Recognizing a LysR substrate-binding domain with a minibinder

This site on a LysR substrate-binding domain-containing protein from Pseudomonadota poses a mixed chemical problem. A binder must cover greasy helical side chains, satisfy the backbone hydrogen bonds of a strand edge, and accommodate polar loops. The 63-residue starting design meets these with a helix, an edge strand and loops of its own. Every structure and outcome here reflects a computational model's view of the interface, and none is a laboratory measurement.

Target sequence: DSGLIARSLGSLEFVTCATPAYLAAHGTPDHPVELEKGHTLVRYFFPGSGKQNTLELLQGDERVLVQSRHIVAVNDSNAYLAAGLAGLGVIHTLRFMVQPHIDAGALVPVLTRWSAPPNPLSVVYMPNRHLSARVRVFVDWLVELFAAHPHVRQ

Starting binder: SMTTEEMFQAIAEKMYEIFSDDPDAELEAILEDASGQILAKVILKKSEVRLYDSDGKLVVTIN

This is the structural model for those sequences.
């Protein structure tokens, strides 16, 4: 939109994880191509378009777009996390969503030497003359906060 | 350095500090995938941070 201002906050970290019970039953993958066979991927389908989230993982110059025929498909973001927590398959989602479960031992990160492509976060606002100074102060502070965070890639 | 939860809690507190006299203050952030498609909207409010999926459904509240 021509009237909107966008300020980059960096890219949020994603993590691939599964329950300990799932991994005990299916093995811990060491390479993303292993997810194409012998593993179940939980996939999210966008209800309106039918598009599904892509699982693309990078390590150095290597890029793998994981294409698996063995999936559990959900069309709800809460069901996505619940399916992963229930041990139905491997999930790939925002670290902040799953970190408490990782800390509790309910989910285990896998493929930790692999990263997601950039997932940029940008704050978006209208330049508003009545509030613009305070918005600018807050957004400047926010940019600095994210720049200092170890799990946000700049 | 702070955890992601501590970061969002700090954001809500800062919103409260800066916009103390505005009961409806909020800001929007957009999370995208590498192709530029919107994955989520994050609403920064005075007491909480809310994450909505691409269909507008509330997924996470951090406070």

1. T4Y+L31T alters the binder's helix, where T4 touches target F96, and its edge strand, where L31 lies against target L12, L94, N119 and L121. What the pair does to predicted binding is weaken it greatly. No reliable pose emerges. Threonine may be too small and polar for the leucine cluster, though the bulky tyrosine could also be responsible.

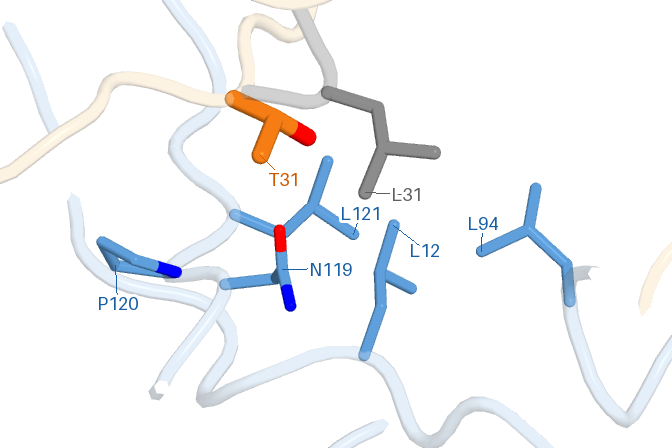
L31T beside target L12, L94, N119 and L121, with the old side chain gray, the new one orange and target residues blue. Throughout, dashed lines are the polar contacts of just the one model drawn; a bond that most other predictions lack is treated as absent in the text.

2. I30L+I62V edits I30, which pairs with the backbone of target S122 and touches V124, and I62, which touches target F96. Grafting these onto the starting design leaves its predicted grip about unchanged. L30 keeps both interactions, while V62 loses its contact, suggesting that this one matters little.

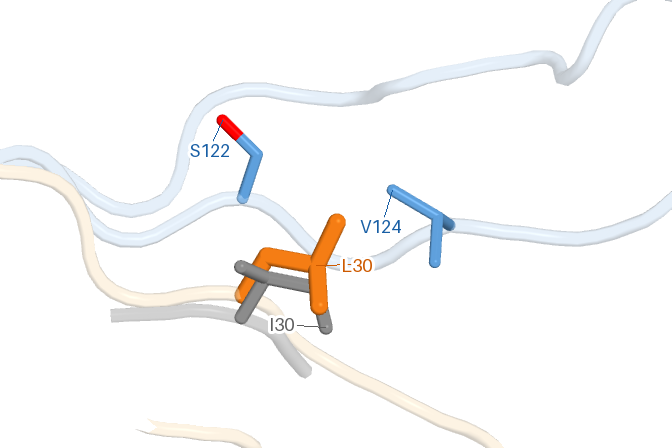
I30L with target S122 and V124.

3. D55I+L58H changes binder loop residues that touch target P47 and graze target N78, respectively. The model marks this as probably a neutral change. In a shifted pose, I55 meets target P47 and D76, and H58 finds no lasting partner. Charge at position 55 seems dispensable here.

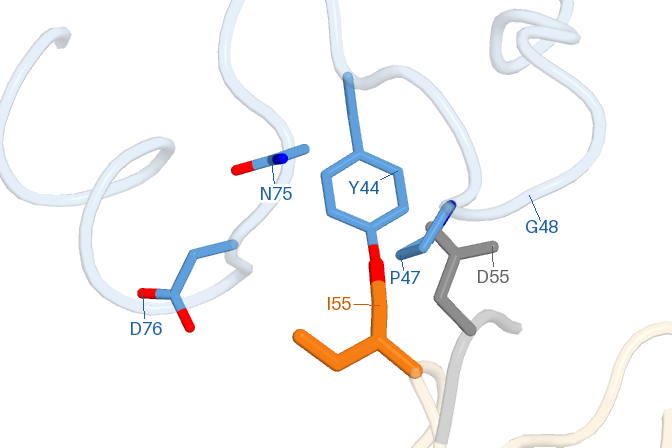
D55I near target Y44, P47 and D76.

4. F8R+L27E replaces F8, which rests on target F96, and L27, which rests on target Y125 and F138. The predicted verdict on binding is much worsened. The model cannot place the binder with confidence. Either edit plausibly imposes the cost of burying a charge against aromatic rings.

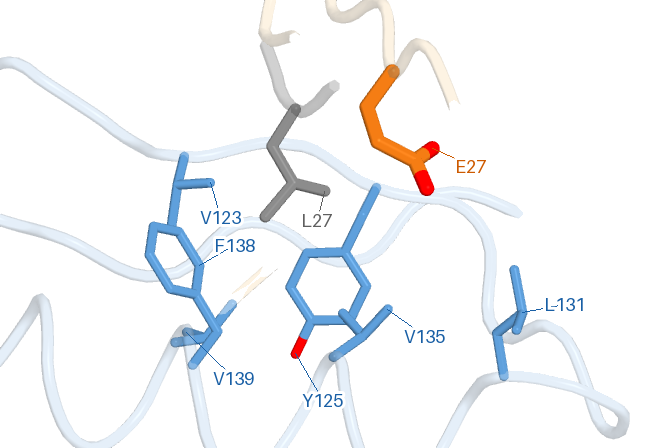
L27E overlaid on the earlier pose, near target Y125, V135 and F138.

5. I11V+Q37N shortens I11, which touches target W141, L142, L145 and F146, and Q37, which brushes target K51. With these applied, predicted binding is enhanced, and this becomes the best design so far. V11 retains only W141 and L142, N37 has no stable contact, and binder T3 gains a backbone hydrogen bond to target H149. The helix may seat more comfortably, but the contacts do not clearly explain the gain.

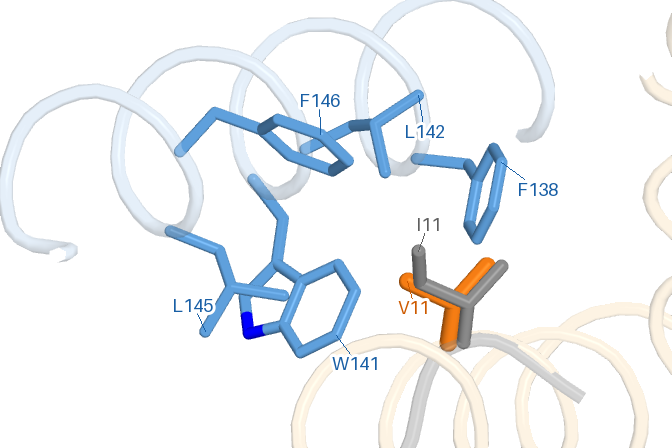
I11V among target F138, W141, L142, L145 and F146.

6. E32M+D55W edits E32, which touches target P120 and pairs with its backbone, and D55, which now hydrogen-bonds to target Y44 and touches P47. In the prediction, the variant looks like a worse binder than the best design so far. M32 pairs with target S122 instead, W55 meets target Y44, D76 and S77, and the binder's N-terminus leaves target H149. Tryptophan may be too large for this loop.

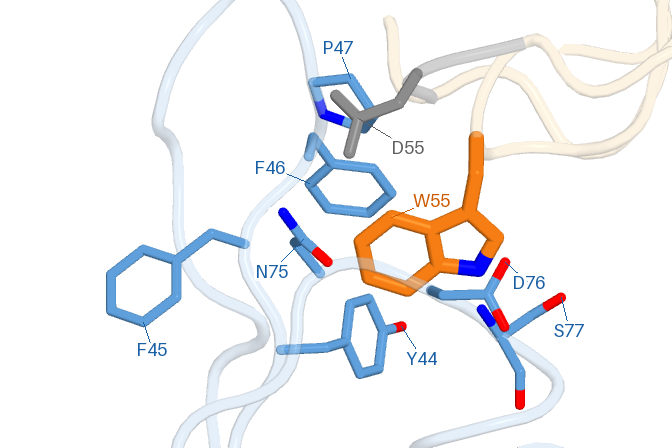
D55W with target Y44, P47, D76 and S77.

7. I18L+D53Y changes I18, which lies against target R134 and F138, and D53, which hydrogen-bonds to target S77. Their effect on computed binding is to weaken it sharply. The binder shifts, with L18 keeping a backbone hydrogen bond to R134 and touching target V137 and F138, while Y53 has no steady partner. Losing the aspartate is the likelier cause, since the other edit is conservative.

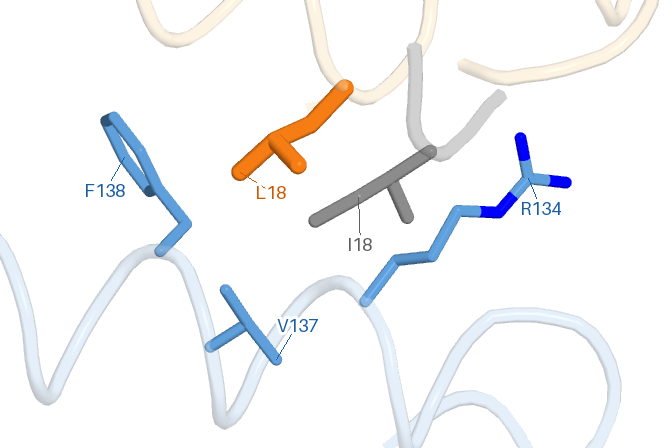
I18L beside target R134, V137 and F138, with the old binder overlaid on the new pose.

8. A29R+K57R replaces A29, which touches target L121, and K57, which forms a salt bridge with target D76. Grafting them onto the best design so far greatly loosens its predicted grip. R57 keeps the bridge, but R29 lies among target V123, Y125, V135 and F138, and the strand pairing slips. A long, charged side chain probably suits these greasy surroundings poorly.

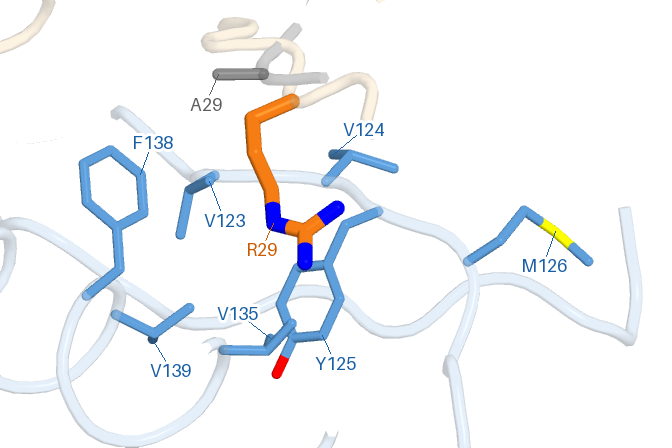
A29R among target V123, Y125, V135 and F138, with the old binder overlaid.

9. E28I+D33Y edits E28, which pairs with the backbone of target V124, and D33, which skims target P118, N119 and P120. By the model's account, this is probably a neutral change. As the binder moves, I28 loses the pairing and Y33 settles against target L12, N119 and L121. The gain and loss may cancel.

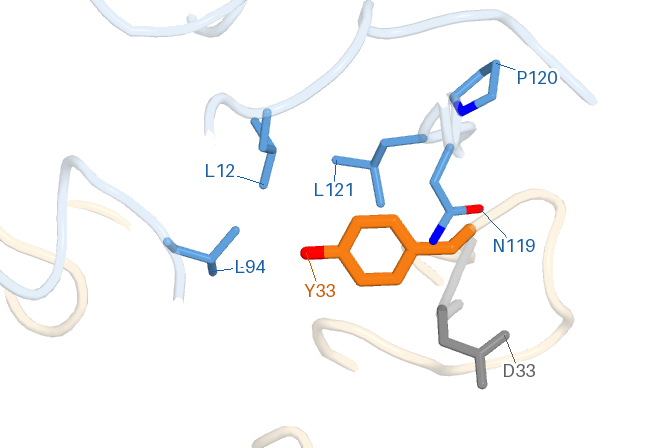
D33Y with target L12, N119 and L121, with the old binder overlaid.

10. T4E+V11I changes T4, which touches target F96 and bonds through its backbone to H149, and V11, which touches target W141 and L142. The computed verdict on binding is steady. E4 stays on F96, and I11 also reaches target F138 and L145 in a shifted pose. Either branched residue seems acceptable at position 11, which cautions against crediting valine alone for design 5.

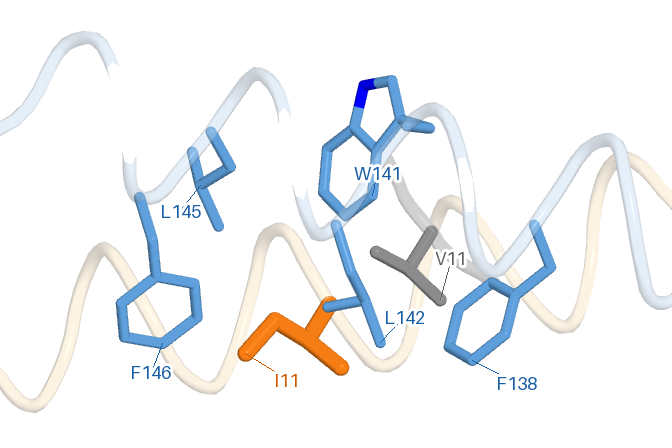
V11I among target F138, W141, L142 and L145, with the old binder overlaid.

11. M2F+L44F alters binder M2, whose backbone bonds to target H149, and binder L44, which touches target F138. With both applied, binding is expected to be maintained. F2 keeps the bond and adds target L145, while F44 moves to target L142. The rings apparently fit without offering an advantage.

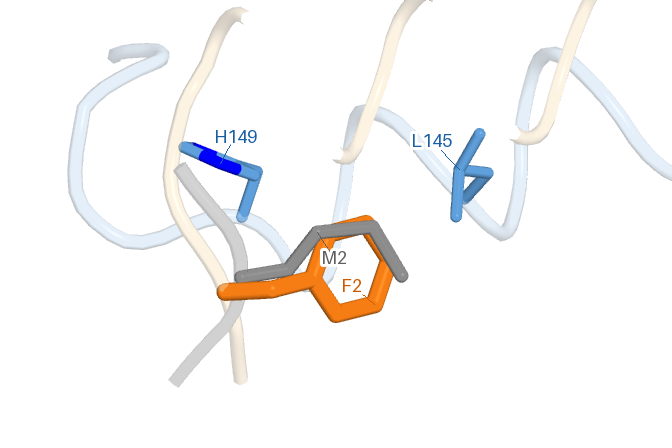
M2F with target L145 and H149.

12. K14R+D55E edits K14, which lies across target F138 and W141, and D55, the partner of target Y44 and P47. This variant looks like a worse binder in the model than the best design so far. The pose changes, R14 retains only W141, and E55 hydrogen-bonds to target S77 but sits near the like charge of D76. Lost aromatic contact or repulsion could be responsible.

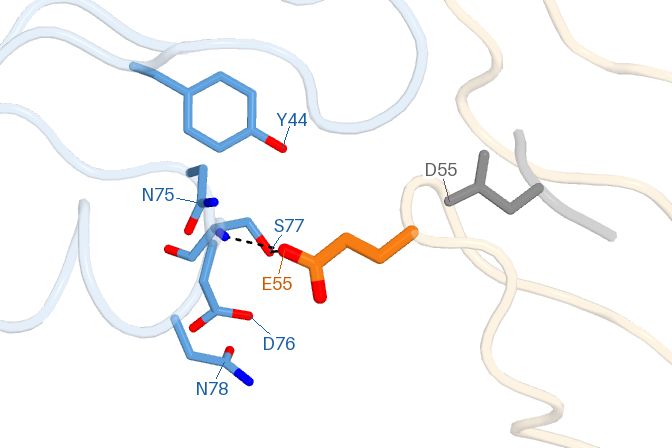
D55E near target Y44, D76 and S77, with the old binder overlaid.

13. A10F+K14M replaces A10, which only grazes target W141, and K14, which covers target F138 and W141. What these edits do to predicted binding is weaken it severely. No dependable pose is found. Phenylalanine may crowd W141, or position 14 may need lysine's combination of a slim hydrocarbon stem and a charged tip.

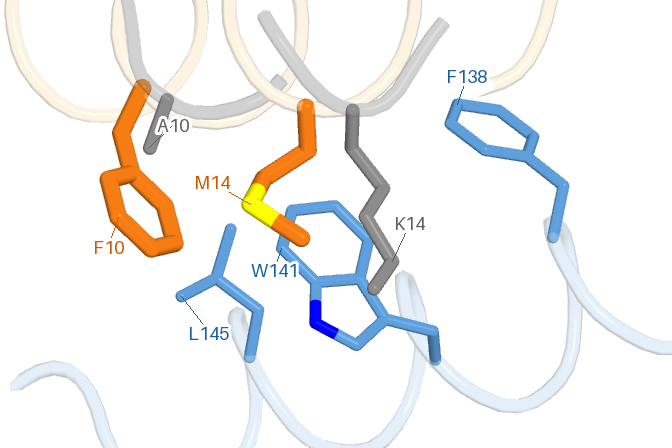
K14M and A10F overlaid on the earlier pose, beside target F138, W141 and L145.

14. I30V+D53P changes I30, which pairs with target S122 and touches V124, and D53, the hydrogen-bond partner of target S77. Grafted onto the best design so far, they loosen its modelled grip markedly. V30 pairs with V124 instead, and P53 makes no lasting contact. As in design 7, suspicion falls on losing the aspartate, and proline may also distort the loop.

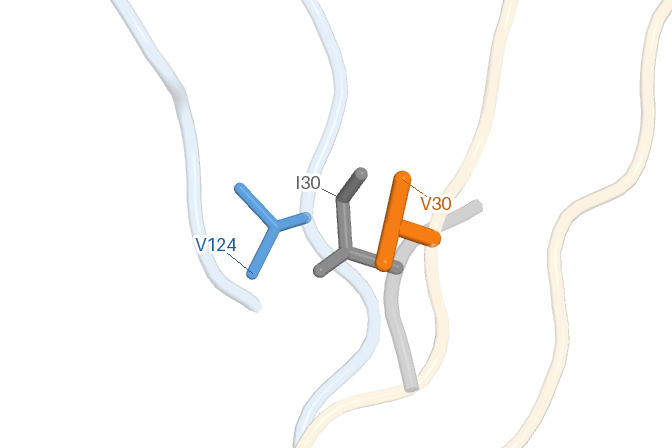
I30V with target V124, with the old binder overlaid.

15. L27M+L39V edits L27, which touches target Y125 and F138, and L39, which touches target F46. The prediction reads as a probably neutral change. After a shift, M27 meets target Y125 and V135, and V39 meets target L121. Unlike the glutamate in design 4, methionine keeps position 27 nonpolar, which may explain the tolerance.

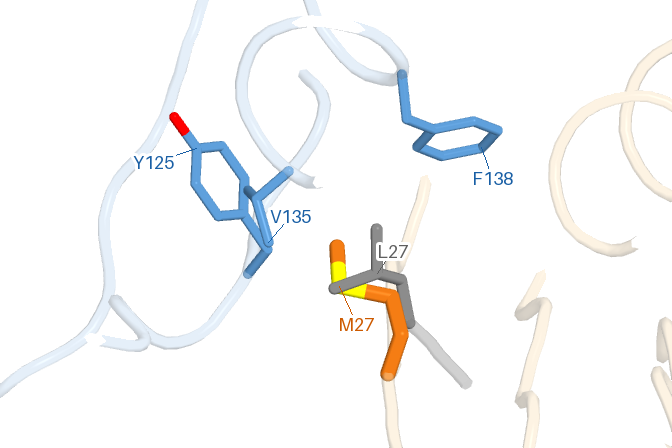
L27M among target Y125, V135 and F138, with the old binder overlaid.

16. E48I+S54M replaces binder E48, which has no stable target contact, and S54, which lightly touches target Y44 and F46. The predicted verdict on binding is improved, making this the best design so far. I48 still has no partner, but in a shifted pose M54 lies against target Y44, F46 and S77 and bonds to Y44 through its backbone. Flexible methionine plausibly fills this aromatic niche better than serine, although neither edit is tried alone.

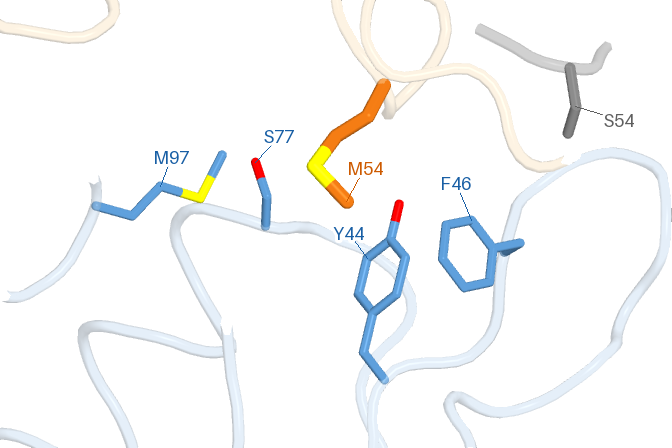
S54M with target Y44, F46, S77 and M97, with the old binder overlaid.

17. E32K+K57R changes E32, now paired with target S122 and touching V124, and K57, still bridged to target D76. With these applied, predicted binding is maintained. The backbone pairing and salt bridge both survive, presumably because neither depends on the exact side chain. The tolerance of R57 here points to A29R as the problem in design 8.

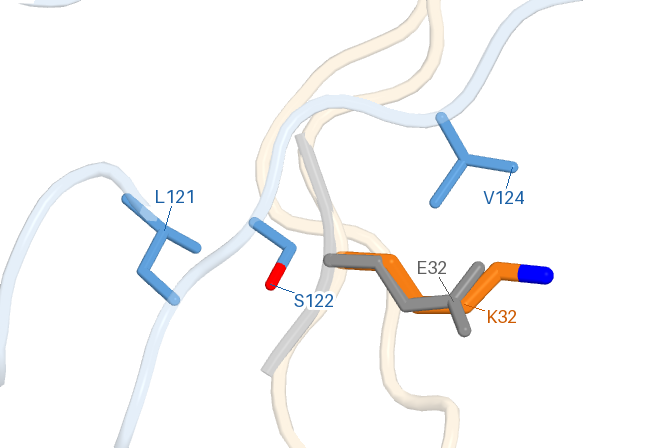
E32K with target L121, S122 and V124.

The best overall is design 16, which carries I11V+Q37N+E48I+S54M and is predicted to bind far better than the start, with a confidently modelled interface.

Final binder: SMTTEEMFQAVAEKMYEIFSDDPDAELEAILEDASGNILAKVILKKSIVRLYDMDGKLVVTIN

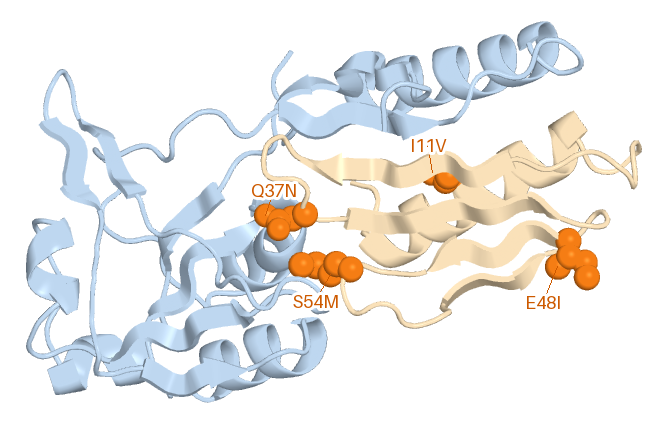
The final complex, with the target pale blue, the binder pale orange and side chains that differ from the start as orange spheres.

On the target's helical face, the predictions favor nonpolar cover for L131, V135, F138, W141, L142 and F146. The binder supplies valine or isoleucine at 11, greasy residues at 7, 15, 18, 19 and 27, and a small alanine at 10. Its K14 spans the aromatic rings, and its D21 forms a salt bridge with target R134.

Along the strand edge, they favor backbone pairing of binder 30, 32 and 34 with target V124, S122 and P120. The side chain at 32 can be acidic or basic, while leucine at 31 provides nonpolar contact. At the loops, they favor methionine at binder 54 against target Y44 and F46, and a positive charge at 57 facing target D76. Binder D53 appears worth keeping, even though it has no steady target contact in the final pose.

The changes to avoid, all inferred from paired edits, are charge at binder 8, 27 or 29, a small polar residue at 31, a large ring at 10, tryptophan or glutamate at 55, and replacement of K14 or D53.